Designing a nanobody against a 4-vinyl reductase domain protein

The target was the 4-vinyl reductase 4VR domain-containing protein from Poribacteria bacterium.

Target sequence: MVVKPEQIGKPKRATLGYDVPVTLIRLTLLSLEEILEENAPLTLQMLGRSIGRSLGATTIDDIPRILAEMKIGLGKITRNSEDMLTIRLMECVGCSGMQDYNESISQFERGLLAGALEAASGSTVSIKETKCCTQGHGFCEFEAVLMK

Starting nanobody, numbered sequentially along the chain: QVQLQESGGGLVQAGGSLRLSCAASGGVSFPLIWGWFRQAPGKEREFVAASDLLLDSTYYADSVRGRFTISRDNAKNTVYLEMNSLKPEDTAVYYCAAEGVVKRGGYLYIDDFFWGQGTQVTVSS

Modelled complex:
Amino acid sequence: MVVKPEQIGKPKRATLGYDVPVTLIRLTLLSLEEILEENAPLTLQMLGRSIGRSLGATTIDDIPRILAEMKIGLGKITRNSEDMLTIRLMECVGCSGMQDYNESISQFERGLLAGALEAASGSTVSIKETKCCTQGHGFCEFEAVLMK
Amino acid sequence: QVQLQESGGGLVQAGGSLRLSCAASGGVSFPLIWGWFRQAPGKEREFVAASDLLLDSTYYADSVRGRFTISRDNAKNTVYLEMNSLKPEDTAVYYCAAEGVVKRGGYLYIDDFFWGQGTQVTVSS
């Protein structure tokens, strides 16, 4: 469940550049939700975990930097205990600016953070969303349990 | 509602063995992450062992590695913790915990991590 760099290749985009708008990513996620119907929340979390692991973080502290570099969001991680973390994510590529809570997007974001943590820590990770940006917070918030 | 029921705890002599069981019911068909934590009096709850189906891997705390084995029986929707070479330091309440696929409102989700009520293990010297 890890995509390697050689599978991505090195696209040559001299005119358009390497970046794409948030709209394209969001259309992709919302279109997958429509196609997948009742399987969408589960499938999008699994997709998120694959992407998160593929980002290749080697330490937990690298995760906010990598998320920002990939323009996925602005992350802040707070360690609550040896096994428990709180993650706050602002400017989320999946949900920022959406008016209503979307479970499939939430599951995607949960998966992405869990996958990044798994790669960074060598543990298995359980994660839940405790706050959503669509509820007026300006951020999403998650709690993670690490099992190493 | 999802429920986890631990069993198999008890009193055992140091050096002995014990097998804990945890059965899942109430809508969790295939726990993706299934594990054990423990809490000794006056201490924080600590991780013991976990099985992760997505990663096809098992995980063990350093204090139990080589002595404890986690396994599953999918037909019985049950996880086990085989505890060998028990030490007085293993005395604790052992909690089963799981994260798995649930169906809610017609949709499939990976739900929040949930906990059993615990079973006491006492290792006497």
């Amino acid at each position: 469940m890890v995509v390697k760099p050689e599978q991505i290749g090195k696209p040559k985009r001299a005119t358009l550049g390497y970046d794409v708008p948030v709209t394209l990513i969001r259309l992709t996620l919302l279109s997958l939700e429509e196609i997948l119907e009742e399987n969408a929340p589960l499938t999008l979390q699994m997709l998120g975990r694959s992407i998160g692991r593929s980002l290749g973080a080697t330490t937990i502290d690298d995760i906010p930097r990598i998320l920002a570099e990939m323009k996925i969001g602005l992350g802040k991680i707070t360690r609550n205990s040896e096994d428990m973390l709180t993650i706050r994510l602002m400017e989320c590529v999946g949900c920022s600016g959406m008016q209503d809570y979307n479970e499939s997007i939430s599951q995607f974001e949960r998966g992405l953070l869990a996958g990044a943590l798994e790669a960074a820590s060598g543990s298995t990770v359980s994660i839940k969303e405790t706050k959503c940006c669509t509820q007026g917070h300006g951020f999403c918030e998650f709690e993670a349990v690490l099992m190493k | 509602q999802v429920q986890l029921q631990e069993s198999g705890g008890g009193l055992v002599q140091a050096g002995g063995s014990l097998r804990l069981s945890c059965a899942a019911s109430g809508g969790v068909s295939f726990p993706l992450i299934w594990g054990w934590f423990r809490q000794a009096p006056g201490k924080e709850r600590e991780f013991v062992a976990a099985s992760d189906l997505l990663l096809d891997s098992t995980y063990y705390a350093d204090s139990v590695r080589g002595r404890f084995t986690i396994s599953r029986d999918n037909a019985k929707n049950t996880v086990y913790l085989e505890m060998n070479s028990l030490k007085p330091e293993d005395t604790a309440v052992y909690y089963c915990a799981a994260e798995g696929v649930v169906k809610r409102g017609g949709y499939l989700y990976i739900d929040d991590f949930f906990w059993g009520q615990g079973t006491q293990v006492t290792v006497s010297s």

All structures and binding outcomes here were computed predictions, and none was measured.

The first mutant had tyrosine in place of the binder's Ile33, a CDR1 residue that rested on target Met147. This mutation was expected to weaken binding, so the starting design remained the parent, the best design so far. No reliable bound arrangement emerged, though an aromatic ring may have been too bulky here.

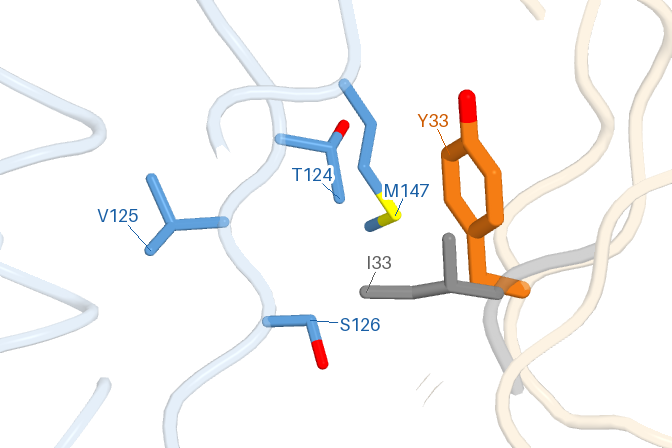
Tyrosine in place of Ile33 near target Thr124, Val125, Ser126 and Met147, with the old side chain gray, the new one orange and target residues blue. Throughout, dashed lines are the polar contacts of just the one model drawn; the description keeps to bonds found in a majority of the models.

The second mutant had leucine in place of Ile33, against target Met147, and phenylalanine in place of CDR3 Tyr109, which touched target Pro41 and Glu103. The predicted outcome, relative to the parent, was a loss, and both were dropped. The complex was too uncertain to show which mutation was responsible.

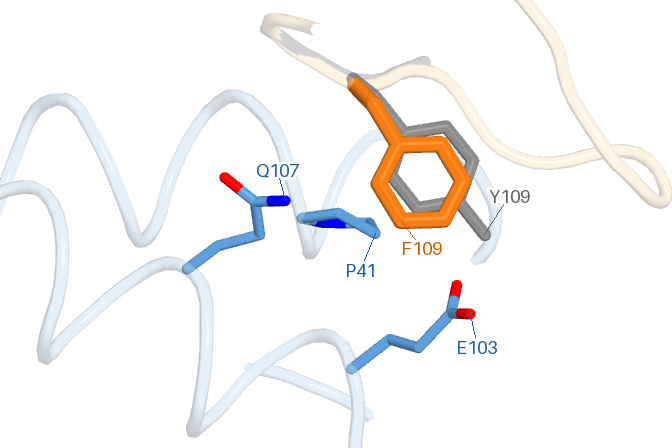
Phenylalanine in place of Tyr109, with target Pro41, Glu103 and Gln107.

Next came tryptophan in place of CDR3 Phe113, which lay against the target's strand residues Ser126 and Met147. With this swap, the nanobody ended up a weaker binder in the prediction, and the parent stood. Its placement on the target was unreliable, but the larger ring plausibly lacked room.

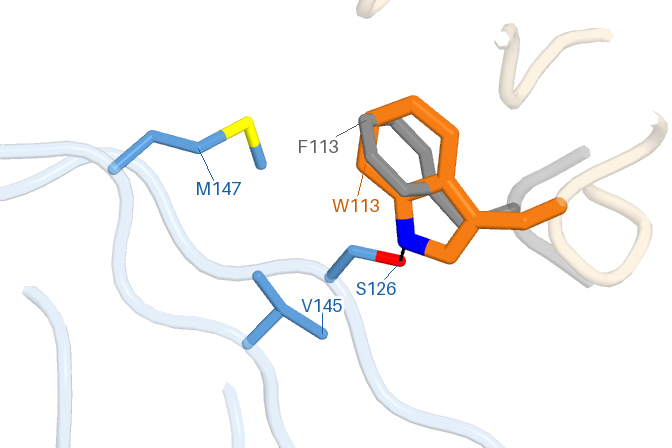
Tryptophan in place of Phe113, with target Ser126, Val145 and Met147.

The fourth mutant had tyrosine in place of Leu108 and proline in place of Ile110, both in CDR3. Leu108 made backbone-to-backbone hydrogen bonds with target Glu38 and Leu42 and leaned on the latter. Ile110 touched target Leu42 and Gln45, and its backbone hydrogen-bonded to target Arg110. Carrying both, the binder was predicted to bind worse than the parent, which was retained. There were no trustworthy contacts to explain why.

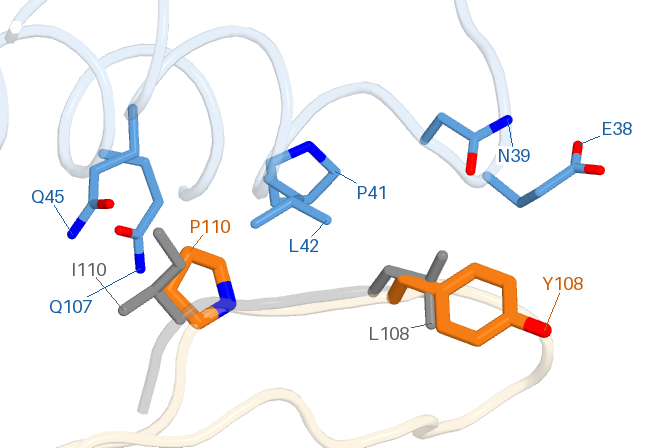
Tyrosine and proline in place of Leu108 and Ile110, with target Glu38, Pro41, Leu42 and Gln45.

The fifth mutant had leucine in place of Phe113, the ring against target Ser126 and Met147. In the model, this appeared to leave the binder far better at binding, and it became the parent. Leu113 touched target Ser126 and Val145. Together with the tryptophan result, this suggested that the strand surface suited a smaller, aliphatic side chain.

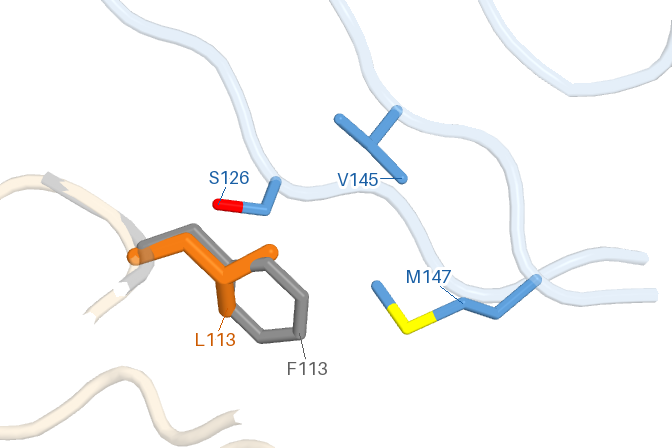
Leucine in place of Phe113, with target Ser126, Val145 and Met147.

Then came glutamate in place of CDR3 Tyr107, which sat against target Glu37, Glu38 and Pro41. The mutation was expected to weaken binding greatly and was discarded. The glutamate still touched target Glu38 and Pro41, but not Glu37. Bringing a negative charge into this acidic patch probably caused repulsion.

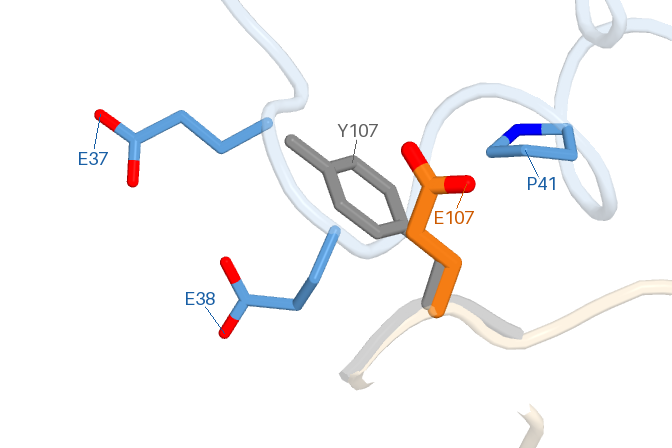
Glutamate in place of Tyr107, with target Glu37, Glu38 and Pro41.

The seventh mutant had arginine in place of Tyr107, at the same acidic patch, and tyrosine in place of CDR2 Leu54, which only grazed target Met46 and Arg49. The computed outcome against the parent was a gain, and both were carried forward. Tyr54 hydrogen-bonded to target Gln45 and lay against Arg49. Arg107 formed a salt bridge with target Glu33, hydrogen-bonded to Ser104 and touched Glu38 and Pro41. Elsewhere, binder Ile33 reached target Thr124, and binder Leu55 reached target Glu118. Complementary charge and fuller contact with the helix could both have helped, but neither mutation was tried alone.

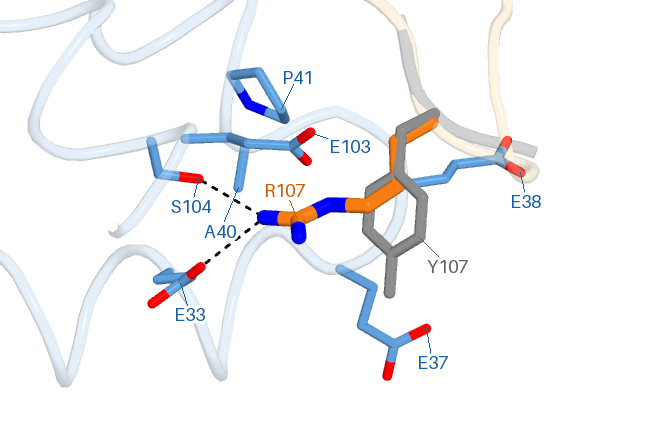
Arginine in place of Tyr107, with target Glu33, Glu38, Pro41 and Ser104.

The eighth mutant had tryptophan in place of Tyr54, which engaged target Gln45 and Arg49, and proline in place of Arg107, the partner of target Glu33 and Ser104. With this pair, the nanobody ended up a much weaker predicted binder, and the parent stood. Trp54 lay on target Gln45, Met46 and Arg49, and Pro107 on target Glu38 and Pro41. Both positions lost their polar bonds, and the backbone of binder Ile110 no longer bonded to target Gln107. Those losses or a distorted loop may have been responsible.

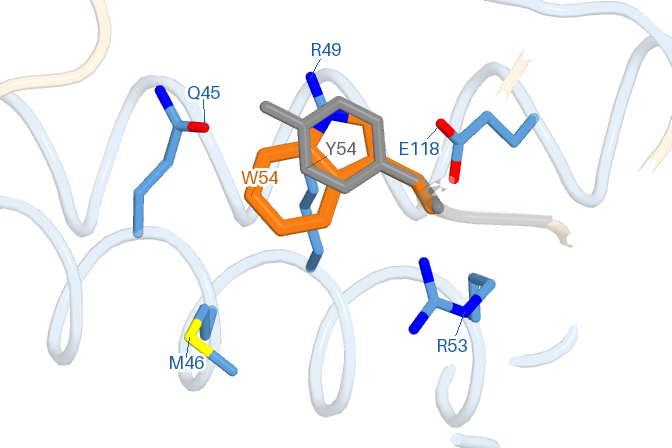
Tryptophan in place of Tyr54, with target Gln45, Met46 and Arg49.

Next came leucine in place of Ile110, which touched target Leu42 and Gln45 and made backbone hydrogen bonds to target Gln107 and Arg110. Carrying leucine, the binder was modelled as binding worse than the parent, so isoleucine stayed. Leu110 held on to target Gln45 and Arg110 but lost Leu42 and Gln107. Binder Glu99 gained a salt bridge with target Arg110, while binder Ile33 and Leu55 parted from target Thr124 and Glu118, respectively. Since the two side chains are isomers, shape likely mattered more than hydrophobicity alone.

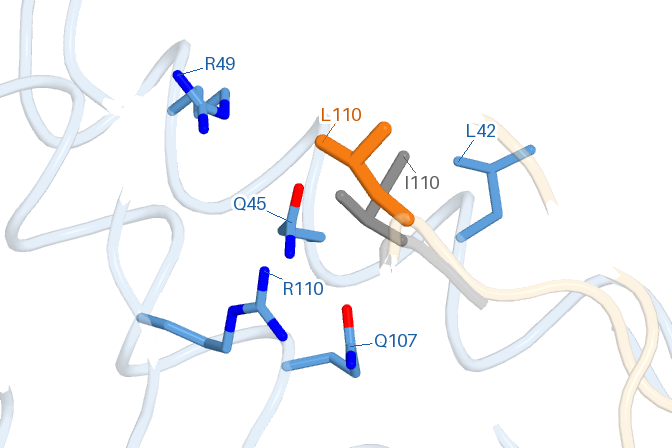
Leucine in place of Ile110, with target Leu42, Gln45, Gln107 and Arg110.

The tenth mutant had histidine in place of Ile110, at that same helical site, and threonine in place of Asp111, whose backbone hydrogen-bonded to target Arg110. Compared with the parent, the predicted result was a loss, and neither was kept. Thr111 preserved its backbone bond. His110 touched target Leu42 and Gln45 and hydrogen-bonded to the latter, but lacked isoleucine's backbone bonds. This may have been a poor trade, although removing the charge at 111 could also have contributed.

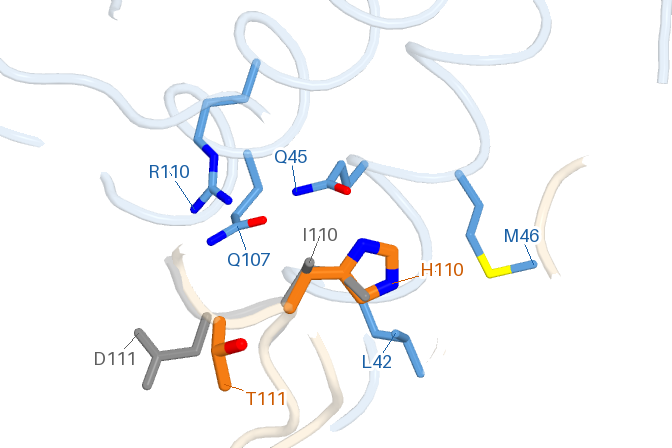
Histidine and threonine in place of Ile110 and Asp111, with target Leu42, Gln45, Gln107 and Arg110.

The eleventh mutant had lysine in place of Tyr109, which touched target Pro41, Glu103 and Gln107, and proline in place of Asp111, the backbone partner of target Arg110. In the model, these appeared to leave the binder no better or worse at binding, and the parent was retained. Lys109 formed a salt bridge with target Glu103, while Pro111 only brushed target Arg110. Binder Phe37 lost target Val145, and binder Arg107 lost target Glu38. The new charge pair perhaps offset the contacts given up.

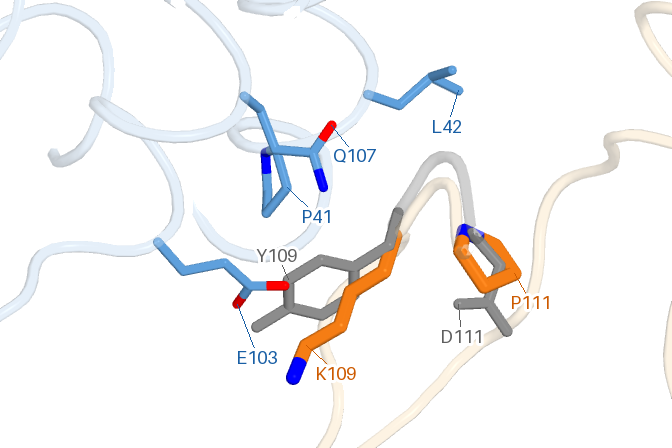
Lysine and proline in place of Tyr109 and Asp111, with target Pro41, Glu103 and Gln107.

Then came glutamine in place of Arg107, which bonded to target Glu33 and Ser104 and touched Glu38 and Pro41. The mutation was expected to leave binding about as it was, and arginine stayed. Glutamine kept only the contacts with target Glu38 and Pro41. The salt bridge therefore seemed dispensable, and avoiding a negative charge here probably mattered more than supplying a positive one.

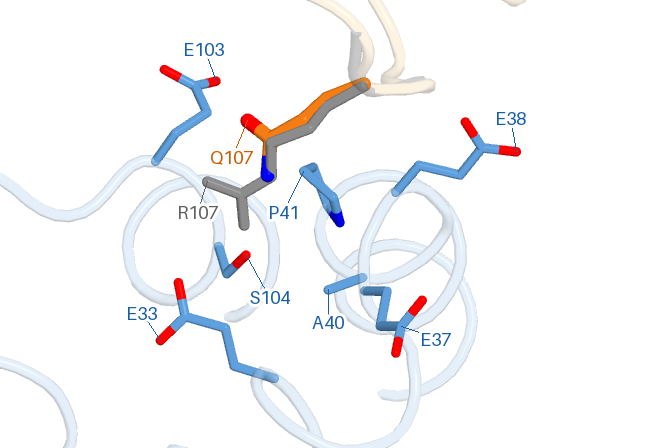
Glutamine in place of Arg107, with target Glu33, Glu38, Pro41 and Ser104.

The thirteenth mutant had leucine in place of CDR1 Gly35, which scarcely reached target Met147, and phenylalanine in place of Tyr109, against target Pro41, Glu103 and Gln107. The computed outcome relative to the parent was a large loss, and both were dropped. Phe109 retained only target Pro41. Leu35 met target Met147, but binder Ile33 and Ala50 lost that residue, and binder Phe37 lost target Val145. Leucine may have wedged its neighbours away, though the missing hydroxyl at 109 could also have mattered.

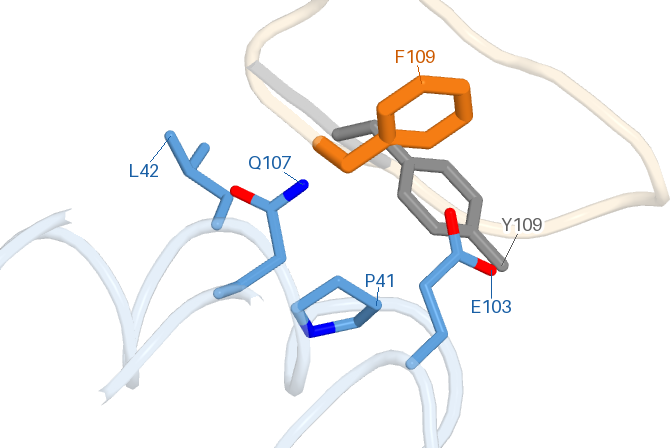
Phenylalanine in place of Tyr109, with target Pro41, Leu42, Glu103 and Gln107.

The fourteenth mutant had tyrosine in place of Leu108, whose backbone paired with target Glu38 and Leu42, and proline in place of Ile110, which engaged target Leu42, Gln45, Gln107 and Arg110. With these swapped in, the nanobody ended up a stronger predicted binder and became the parent. Tyr108 kept the backbone pairing and leaned on target Glu38. Pro110 nestled against all of isoleucine's partners and kept the backbone bond to target Arg110. Binder Tyr54 settled onto target Gln45, and binder Glu99 took over from Asp112 in the salt bridge to target Arg110. Binder Val101 lost target Leu42, and binder Arg107 lost its bond to target Ser104.

Proline may have steadied a favorable loop shape, though its effect was not isolated. The same pair had been a predicted loss in the starting design, so its value apparently depended on the mutations acquired in between.

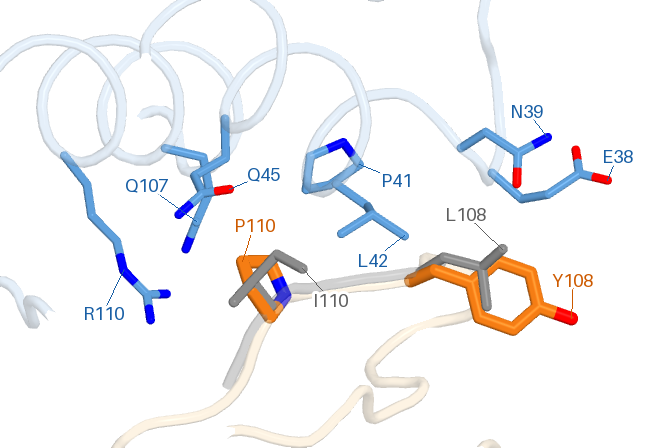
Tyrosine and proline in place of Leu108 and Ile110, with target Glu38, Leu42, Gln45, Gln107 and Arg110.

Next came leucine in place of CDR2 Tyr59, which rested on target Thr124. In the model, this appeared to leave binding no better or worse, and tyrosine stayed. Leu59 touched target Ser123 and Thr124, and binder Ala50 also reached Thr124. Either side chain seemed able to cover this spot.

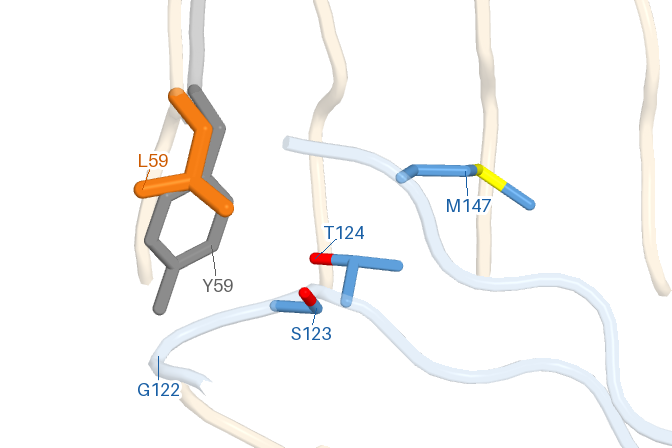
Leucine in place of Tyr59, with target Gly122, Ser123, Thr124 and Met147.

The best design overall was the fourteenth mutant, which carried Tyr54, Arg107, Tyr108, Pro110 and Leu113 and was predicted to bind far better than the start.

Final sequence: QVQLQESGGGLVQAGGSLRLSCAASGGVSFPLIWGWFRQAPGKEREFVAASDLYLDSTYYADSVRGRFTISRDNAKNTVYLEMNSLKPEDTAVYYCAAEGVVKRGGRYYPDDLFWGQGTQVTVSS

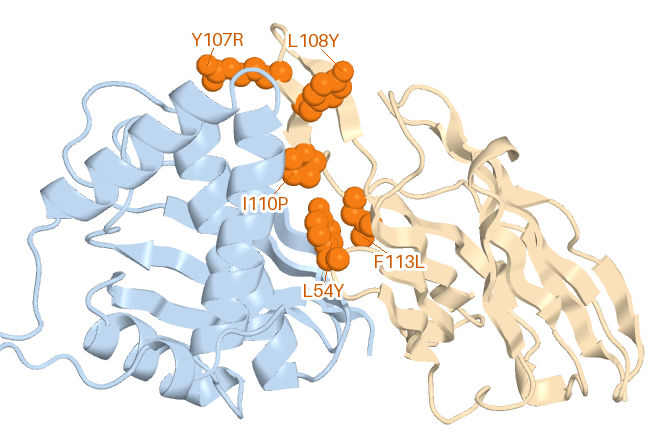
The whole final complex, with the target pale blue, the binder pale orange and side chains that differ from the start as orange spheres.

The predictions favored a binder that fitted the target's strand surface, around Thr124, Ser126, Val145 and Met147, without crowding it. Leucine at binder position 113 was the clearest gain, preferred over either aromatic tried. Binder Ile33, Phe37, Phe47 and Ala50 gathered around target Met147, and every mutant that altered Ile33 or Gly35 fared worse. Position 59 accepted tyrosine or leucine.

Along the target's helices, the predictions favored binder Tyr54 against target Gln45 and Arg49, together with arginine or glutamine at binder position 107. Tyr108 and Pro110 were favored as a pair once the earlier gains were present, with Tyr109 between them and backbone hydrogen bonds to target Glu38, Leu42 and Arg110 intact. They disfavored a negative charge at binder position 107, leucine at 110 and added bulk near target Met147.